A lone phenylalanine, set on a strand, is the only aromatic residue in this site on the DUF1659 domain-containing protein from Peptoniphilus. Around it lie a helix bearing valine and leucine side chains and a loop carrying asparagines. Every structure and every verdict on binding here comes from computation, and none from experiment.

The target sequence, which may be one domain of the protein: MAYTEKAFGAKLKIDFNGGKSANGKDLVKSKTFKNLNTEAAIENIADVADKLAGLVKFEKTAVKKIVEIEIVEG

The starting binder, an antibody Fv: VH: QVQLVQSGSELKKPGASVRISCKASGYTFTYYLINWVRQAPGQGLEWMGWIITAISLITYAQAFTGRFVFSLDTSVNTAYLQINSLEAGDTAVYYCARSRIKFMSAFDYWGQGTLVTVSS VL: QSALTQPPSASGSPGQSVTISCTGTSSNIGDHDYVSWYQQHPGSAPKLIIYEVSKRPSGVPDRFSGSKSGNTASLTVSGLQAEDEADYYCSSETGGNLSVFGGGTKLTVL

Structure prediction before any mutation:
Amino acid sequence: MAYTEKAFGAKLKIDFNGGKSANGKDLVKSKTFKNLNTEAAIENIADVADKLAGLVKFEKTAVKKIVEIEIVEG
Amino acid sequence: QVQLVQSGSELKKPGASVRISCKASGYTFTYYLINWVRQAPGQGLEWMGWIITAISLITYAQAFTGRFVFSLDTSVNTAYLQINSLEAGDTAVYYCARSRIKFMSAFDYWGQGTLVTVSS
Amino acid sequence: QSALTQPPSASGSPGQSVTISCTGTSSNIGDHDYVSWYQQHPGSAPKLIIYEVSKRPSGVPDRFSGSKSGNTASLTVSGLQAEDEADYYCSSETGGNLSVFGGGTKLTVL
Repeated sequence: MAYTEKAFGAKLKIDFNGGKSANGKDLVKSKTFKNLNTEAAIENIADVADKLAGLVKFEKTAVKKIVEIEIVEG
Repeated sequence: QVQLVQSGSELKKPGASVRISCKASGYTFTYYLINWVRQAPGQGLEWMGWIITAISLITYAQAFTGRFVFSLDTSVNTAYLQINSLEAGDTAVYYCARSRIKFMSAFDYWGQGTLVTVSS
Repeated sequence: QSALTQPPSASGSPGQSVTISCTGTSSNIGDHDYVSWYQQHPGSAPKLIIYEVSKRPSGVPDRFSGSKSGNTASLTVSGLQAEDEADYYCSSETGGNLSVFGGGTKLTVL
């Protein structure tokens, strides 16, 4: 019996340079958007992430798609 | 001519579901957001959430994180609002409205509204 | 209870000016310019009349103007006309890219 993967939930996470701590260390700030279509094209995700990042004063450092995957017998 | 045309009024009993459509024309559907807005009789406007059409990225206002479901069919430039387990308090006019990501709270075009009446 | 506070009513005579306030916080009014105003006549959908605090969409008369000072945005309707009798809503963004409406102001033309 083989196992397969089933994606059933996705989130968009955008990481930003959050400035400096009191000790001068780089901080990371993130925004997470729930309810992302698991089948959205990555080019479209990247484009939307750029537009969303333009609303924040911090520099975008990463765009992440977080996917929850169920392992099912199939 | 940007236009958002909504489905017609609905009369429902408590416990039923309803799905309201919002068909867009006159612009590139995937370049904008669709917002949903509720207005109960004699009340003000209440923002329910948005969907970014290019990637079906959805945000619900906190009060609408349960029985309310946004969806799309981009092949026909249409957004949907489904309301499950209808209650009498869901009686309202429901609007769809367009905005851009840069100006998310500037709803430049609105549908005509869909009255949903929930009564026993 | 709305996070943006508007007076419930306002009134003026034809030809006069009326100003409607919309008071929030630094996070939804004071620190950014994502403030909009909508006009709604009975039985009709709202219409965007001001965005980005003071900008008018095409087709909106220049007798509608917007401004902001501190945590209060203002809509001024000058040269008041009978058709300006409507409900007026402000809106803004909160943290996390969420929208919020004010409670609305019923403008009566006397």

Binder residues carry H: or L: for the heavy or light chain, target residues have no prefix, and numbering is sequential along each chain. At the start, CDR-H2 supplies most of the interface. H:Trp50 and H:Leu57 lie against Phe33, H:Ile52 and H:Ile55 meet the helix, and the main chain hydrogen-bonds to Asn35 and Asn37. From CDR-H3, H:Ile101 rests farther along the helix.

The first candidate, H:Ile58Asn in CDR-H2, ranks far worse than the starting design. The isoleucine holds Asn35 through backbone hydrogen bonds, whereas the variant cannot be placed on the target with confidence. Asparagine offers the same backbone groups, so the contacts do not explain the result.

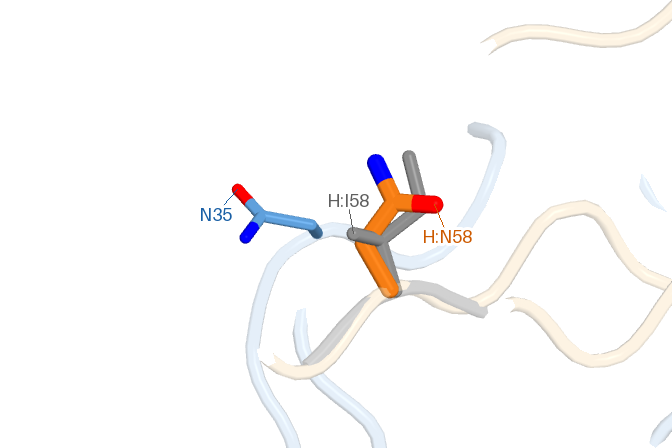
H:Ile58Asn beside Asn35, with the old side chain in gray, the new one in orange and the target in blue. Each close-up shows one of several predicted models, with close polar atoms joined by dashes; the text counts only contacts that most of the models share.

Combining H:Leu57Phe, H:Met104Ile and L:Tyr34Leu gives a large predicted loss. H:Leu57 sits against Phe33 and Leu36, while H:Met104 in CDR-H3 and L:Tyr34 in CDR-L1 only graze Leu55. No reliable pose emerges after the edits. A phenyl ring may be too bulky for the leucine's space, though any of the three changes could be responsible.

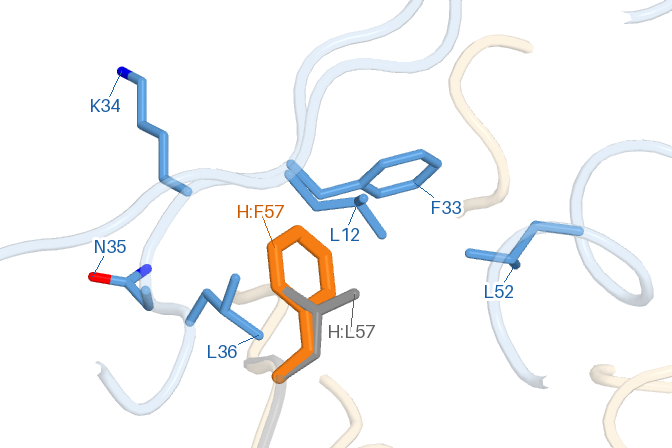
H:Leu57Phe, laid onto the earlier pose, near Leu12, Phe33 and Leu36.

L:Asn97Leu, in CDR-L3, is expected to help, and this candidate becomes the best design so far. The asparagine just brushes Lys31, Phe33 and Leu55; leucine settles against Phe33, Leu52 and Leu55. Nearby, H:Leu57 reaches Leu12, H:Ile58 leans on Asn35 and H:Met104 meets Leu52, although H:Ile101 lets go of Leu55. A hydrocarbon probably suits this greasy patch between strand and helix better than an amide, which is costly to take out of water.

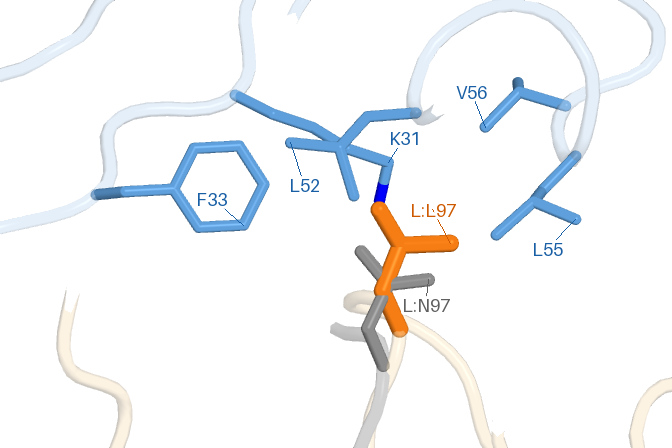
L:Asn97Leu with Lys31, Phe33, Leu52, Leu55 and Val56.

With L:Leu97 carried forward, H:Ile52Asp plus H:Leu57Lys makes a far poorer predicted binder. H:Ile52 covers Val48 and Leu52, and H:Leu57 covers Leu12, Phe33 and Leu36. The charged pair yields no trustworthy complex, plausibly because these nonpolar partners offer nothing to compensate for burying a charge.

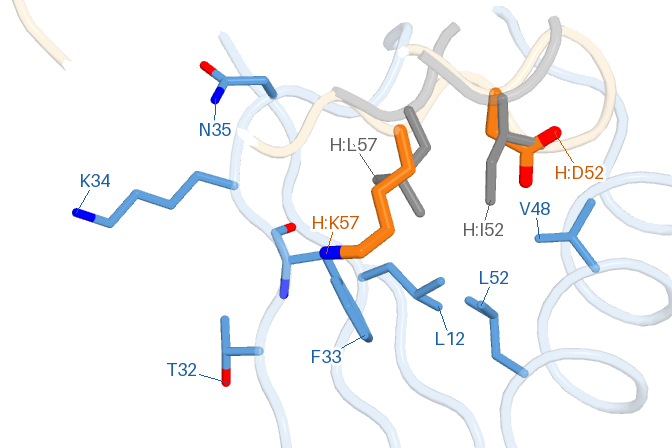
H:Leu57Lys and H:Ile52Asp, overlaid on the earlier pose, near Leu12, Phe33, Val48 and Leu52.

The candidate carrying H:Ile52Leu, H:Leu57Asp and H:Ile58Asn ranks far worse. The original residues span the helix, Phe33 and the Asn35 backbone, and where their replacements sit is uncertain. H:Ile58Asn is already damaging alone, so this result cannot tell us what the other two cost, although aspartate looks a poor match for the leucine's oily surroundings.

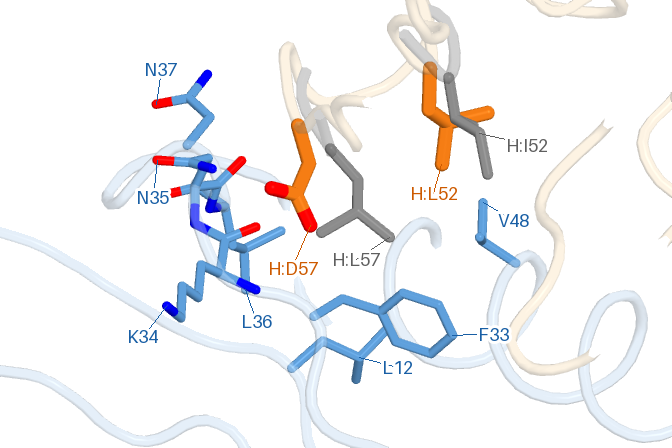
H:Leu57Asp and H:Ile52Leu, placed on the earlier pose, near Leu12, Phe33, Leu36 and Val48.

H:Ile101Ser together with L:Tyr34Phe is expected to hurt badly. In the best design so far, H:Ile101 lies along Val48, Lys51 and Leu52, and L:Tyr34 rests on Leu55. The variant has no dependable position on the target. Serine would leave part of the helix uncovered and phenylalanine lacks the tyrosine's hydroxyl, but the two effects cannot be separated.

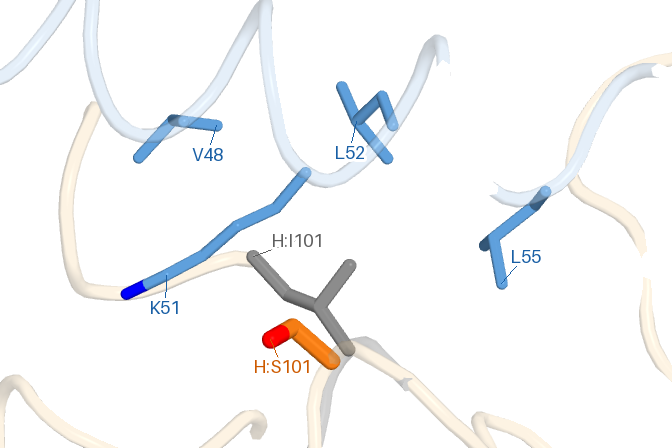
H:Ile101Ser, superposed on the earlier pose, with Val48, Lys51, Leu52 and Leu55.

On its own, H:Leu57Gly is a large predicted loss. It removes the side chain that bridges Leu12, Phe33 and Leu36, and the modelled complex becomes unreliable. Lost hydrophobic contact is the likely cause, perhaps compounded by a floppier CDR-H2. This isolates the importance of a position previously changed only alongside others.

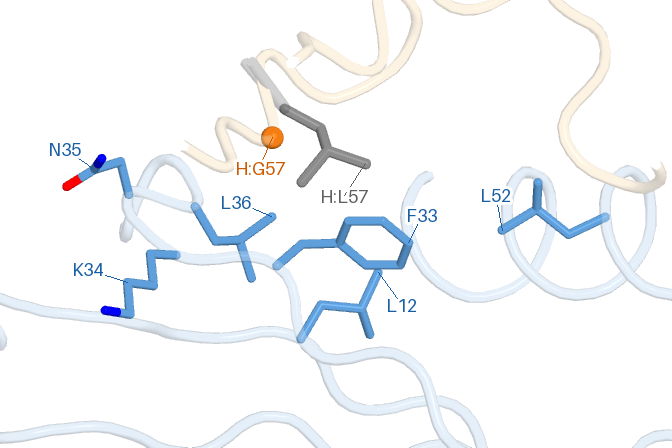
H:Leu57Gly among Leu12, Phe33, Leu36 and Leu52.

Pairing H:Leu33Val with H:Ser56Gly produces a better predicted binder, and both edits are carried forward. The CDR-H1 position, H:33, has no lasting contact with the target before or after. H:Ser56 rests against Asn37, whereas glycine forms a main-chain hydrogen bond with it. Meanwhile H:Met104 slips off Leu52 and Leu55, and H:Ile58 loosens against Asn35. Glycine's conformational freedom may let the two backbones align, but the valine could also contribute indirectly.

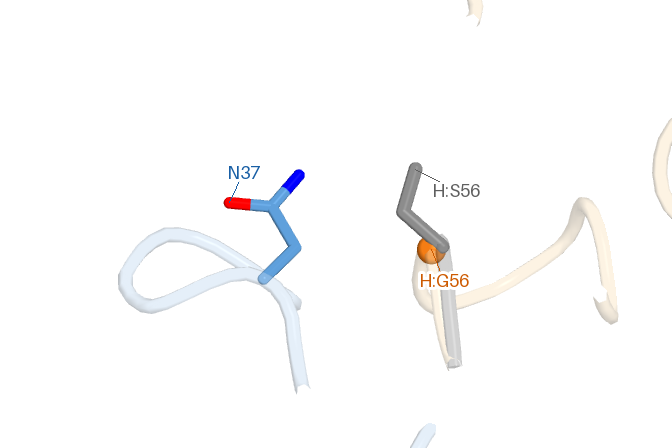
H:Ser56Gly next to Asn37.

H:Ile55Leu with L:Leu97Val ranks far worse than that new best design. H:Ile55 nestles among Leu36, Ala40, Asn44, Ile45 and Val48 while its backbone bonds to Asn37, and L:Leu97 touches Phe33 and Leu55. Both edits keep the hydrocarbon chemistry, yet no convincing pose remains. Shape presumably matters at one or both sites, since the first edit moves a branch point and the second shortens the reach.

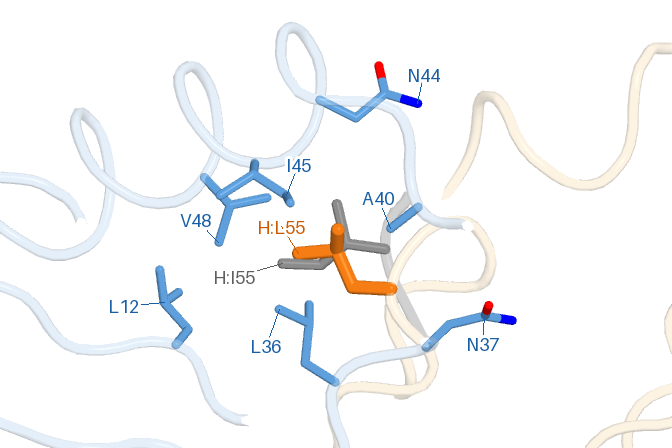
H:Ile55Leu with Leu36, Ala40, Asn44, Ile45 and Val48.

A large predicted loss follows from H:Ile52Val, H:Ile55Leu and H:Met104Asn. The two isoleucines cover the helix from Asn44 to Leu52, while the methionine has no stable partner at this stage. The new arrangement is too uncertain to read. Trimming one isoleucine and reshaping the other may spoil their joint fit, though no single edit can be blamed.

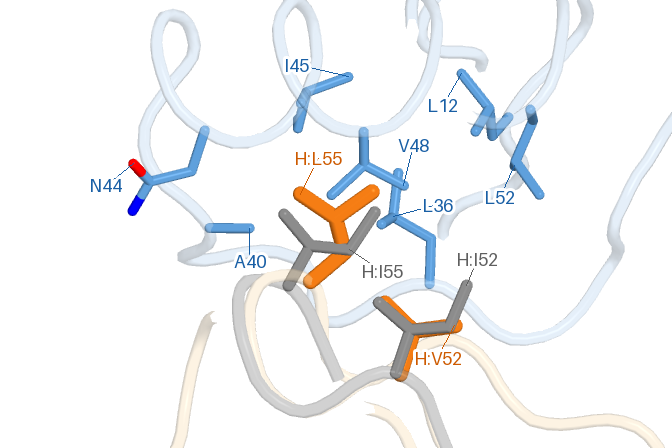
H:Ile55Leu and H:Ile52Val, laid onto the earlier pose, near Leu36, Ile45, Val48 and Leu52.

L:His32Tyr, in CDR-L1, leaves the ranking about the same and is not kept. Histidine makes no persistent contact, whereas tyrosine reaches Lys57 in the loop after the helix, and the backbone of L:Asp31 hydrogen-bonds to that lysine. Elsewhere H:Ile101 gains Val48, and H:Ile58 trades a hydrogen bond to Asn35 for side-by-side contact. Extra contacts evidently need not add up to a predicted gain.

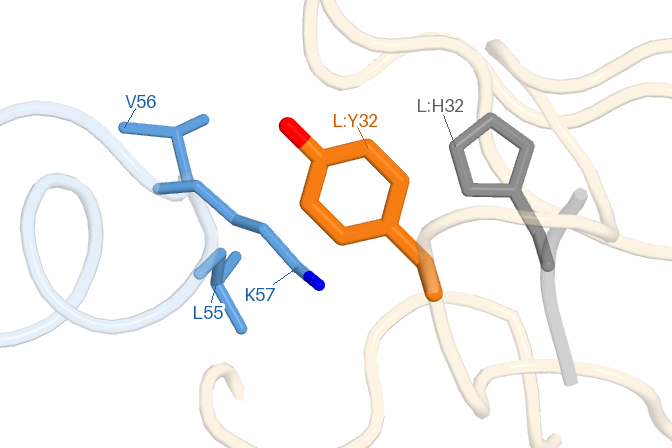
L:His32Tyr beside Leu55, Val56 and Lys57.

The trio L:Asp31Gly, L:His32Tyr and L:Glu93Leu ranks better and becomes the best design so far. None of the old residues engages the target steadily. Now L:Tyr32 lies against Lys57, L:Gly31 skims it, and L:Leu93 in CDR-L3 meets Leu55, while H:Met104 regains Leu52. Because the tyrosine alone is neutral, the gain appears to need at least one of the other edits. Replacing a carboxylate with leucine beside Leu55 is an attractive explanation, but it is not tested separately.

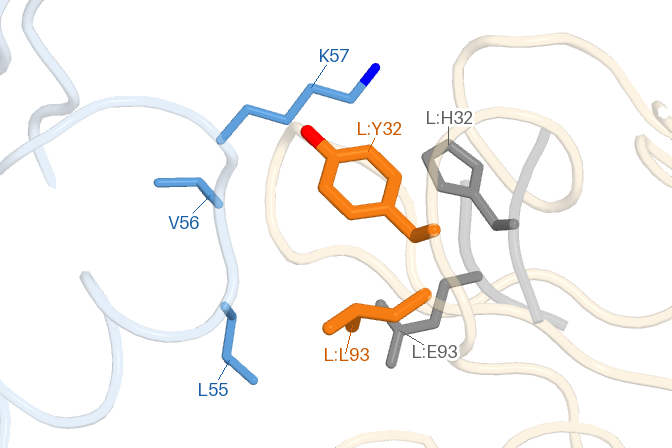
L:His32Tyr and L:Glu93Leu with Leu55, Val56 and Lys57.

In CDR-H3, H:Lys102Arg plus H:Met104Leu makes no appreciable predicted difference, and neither is retained. The lysine has only a glancing contact with Leu55, while arginine lies along Lys51. Leucine keeps the methionine's contact with Leu55 but gives up Leu52. Both swaps preserve side-chain character, and their small effects may be negligible or may cancel.

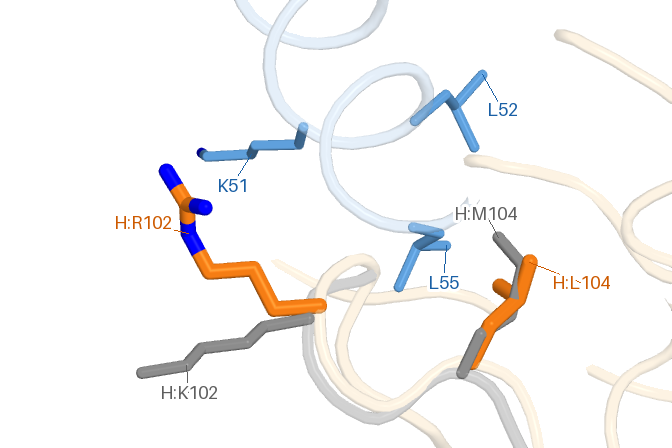
H:Met104Leu and H:Lys102Arg near Lys51, Leu52 and Leu55.

With H:Thr59Pro, H:Met104Ile and L:Gly96Lys, the Fv is a far poorer predicted binder. Proline presses closer to Phe33 than threonine does, but H:Trp50 loses its contact with that ring. Isoleucine keeps Leu55 and drops Leu52, and L:Tyr34 loses a hydrogen bond to the Leu55 backbone. L:Lys96, like the glycine, merely grazes Lys31. Since the previous candidate gives up the same Leu52 contact without penalty, the disturbance of H:Trp50 and L:Tyr34 seems the likelier problem, whichever edit causes it.

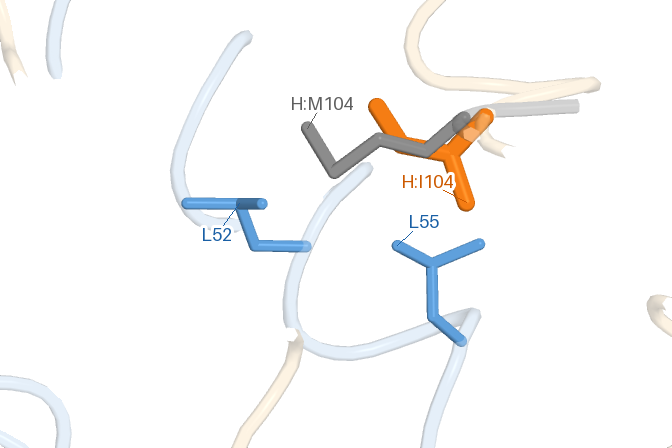
H:Met104Ile beside Leu52 and Leu55.

H:Ile52Leu combined with H:Gly56Lys is expected to hurt greatly. Leucine holds Val48 but no longer reaches Leu52. Lysine lies against Asn37 without the glycine's main-chain bond, and neighbouring H:Ile55 loses its own bond to Asn37, although H:Ile58 gains one to Asn35. Weaker backbone pairing and thinner coverage of the helix could both contribute.

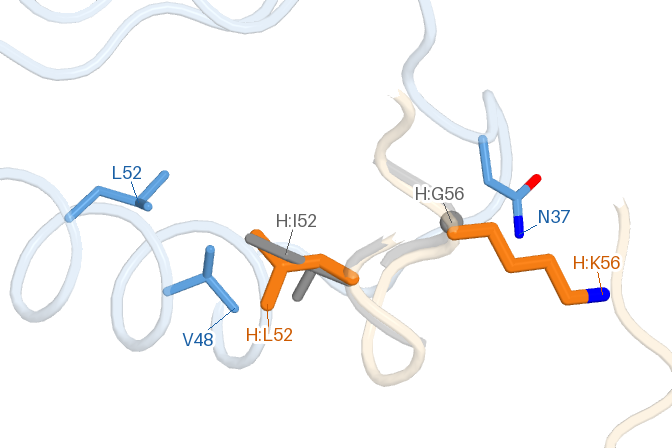
H:Gly56Lys and H:Ile52Leu with Asn37, Val48 and Leu52.

The single edit H:Ile55Asp ranks far worse. Aspartate retains Leu36, Val48 and the backbone bond to Asn37, but loses Ala40, Asn44 and Ile45. The adjoining backbone bonds also shift, with H:Gly56 moving from Asn37 to Asn35 and H:Ile58 from Asn35 to Lys34. A short, charged side chain probably fills this largely nonpolar pocket poorly and lets the loop slide out of register.

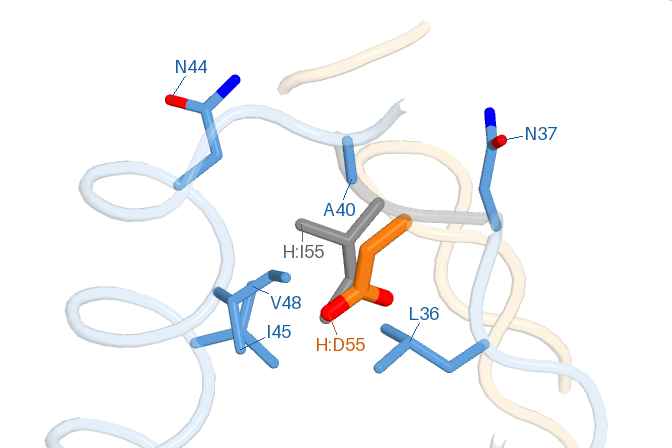
H:Ile55Asp among Leu36, Asn37, Ala40, Asn44, Ile45 and Val48.

Taken alone, H:Lys102Arg ranks level with the best design so far and is not adopted. Arginine, like lysine, only brushes Leu55, and its earlier contact with Lys51 does not recur. The position seems peripheral enough to accept either long, basic side chain.

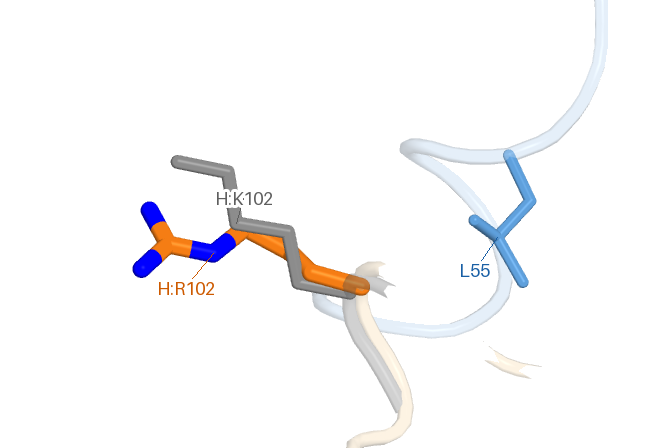
H:Lys102Arg near Leu55.

Together, H:Ile55Leu, L:Tyr32Thr and L:Leu93Phe amount to a predicted loss. H:Leu55 stays in the pocket but misses Ala40, and the neighbouring backbone bonds slip just as they do with aspartate. Threonine gives up Lys57, phenylalanine maintains contact with the target's Leu55, and H:Ile101 loses Leu52. The repeated slip suggests that isoleucine's shape helps set the register of CDR-H2, though the light-chain edits may share the cost.

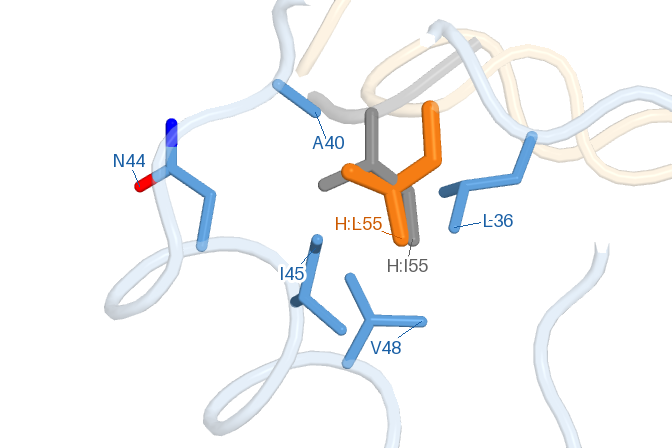
H:Ile55Leu surrounded by Leu36, Ala40, Asn44, Ile45 and Val48.

The best design overall carries H:Leu33Val, H:Ser56Gly, L:Asp31Gly, L:His32Tyr, L:Glu93Leu and L:Asn97Leu. It ranks far better than the start, and its interface is predicted with confidence.

Its sequence: VH: QVQLVQSGSELKKPGASVRISCKASGYTFTYYVINWVRQAPGQGLEWMGWIITAIGLITYAQAFTGRFVFSLDTSVNTAYLQINSLEAGDTAVYYCARSRIKFMSAFDYWGQGTLVTVSS VL: QSALTQPPSASGSPGQSVTISCTGTSSNIGGYDYVSWYQQHPGSAPKLIIYEVSKRPSGVPDRFSGSKSGNTASLTVSGLQAEDEADYYCSSLTGGLLSVFGGGTKLTVL

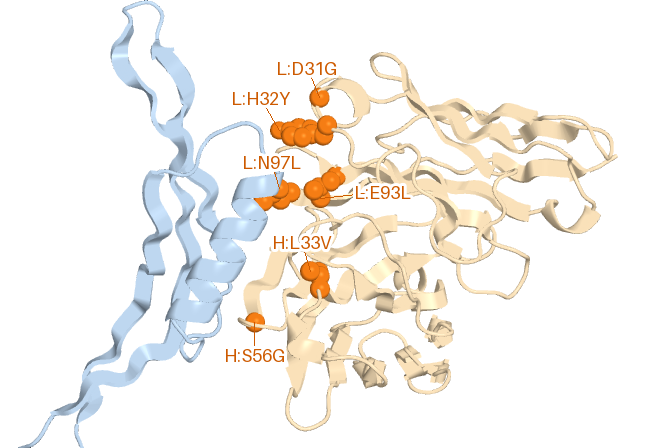
The whole final complex, with the target in pale blue, the binder in pale orange and side chains that differ from the start as orange spheres.

Against this target, the predictions favor close hydrophobic coverage of Phe33 and the adjacent helix, joined to backbone pairing with Asn35 and Asn37. The heavy chain supplies H:Trp50 and H:Leu57 at Phe33, isoleucines at H:52 and H:101 over Val48 and Leu52, and H:Ile55 in the pocket between loop and helix. H:Gly56 and H:Ile58 go with the favored backbone register. In the light chain, leucine at L:97 is the one improvement shown in isolation. L:Leu93 and L:Tyr34 join H:Met104 around Leu55, and L:Tyr32 reaches Lys57, though it brings no predicted gain alone.

The predictions leave room for arginine at H:102 and, alongside it, leucine at H:104. They disfavor aspartate at H:55, removal of the H:57 side chain and asparagine at H:58. Combined edits also argue, less directly, against charged or small polar residues at H:52, H:57 and H:101, and against changes that pull H:Trp50 off Phe33. Even hydrophobic swaps call for caution in CDR-H2, where every candidate that alters H:Ile52, H:Ile55 or H:Leu57 is a poorer predicted binder.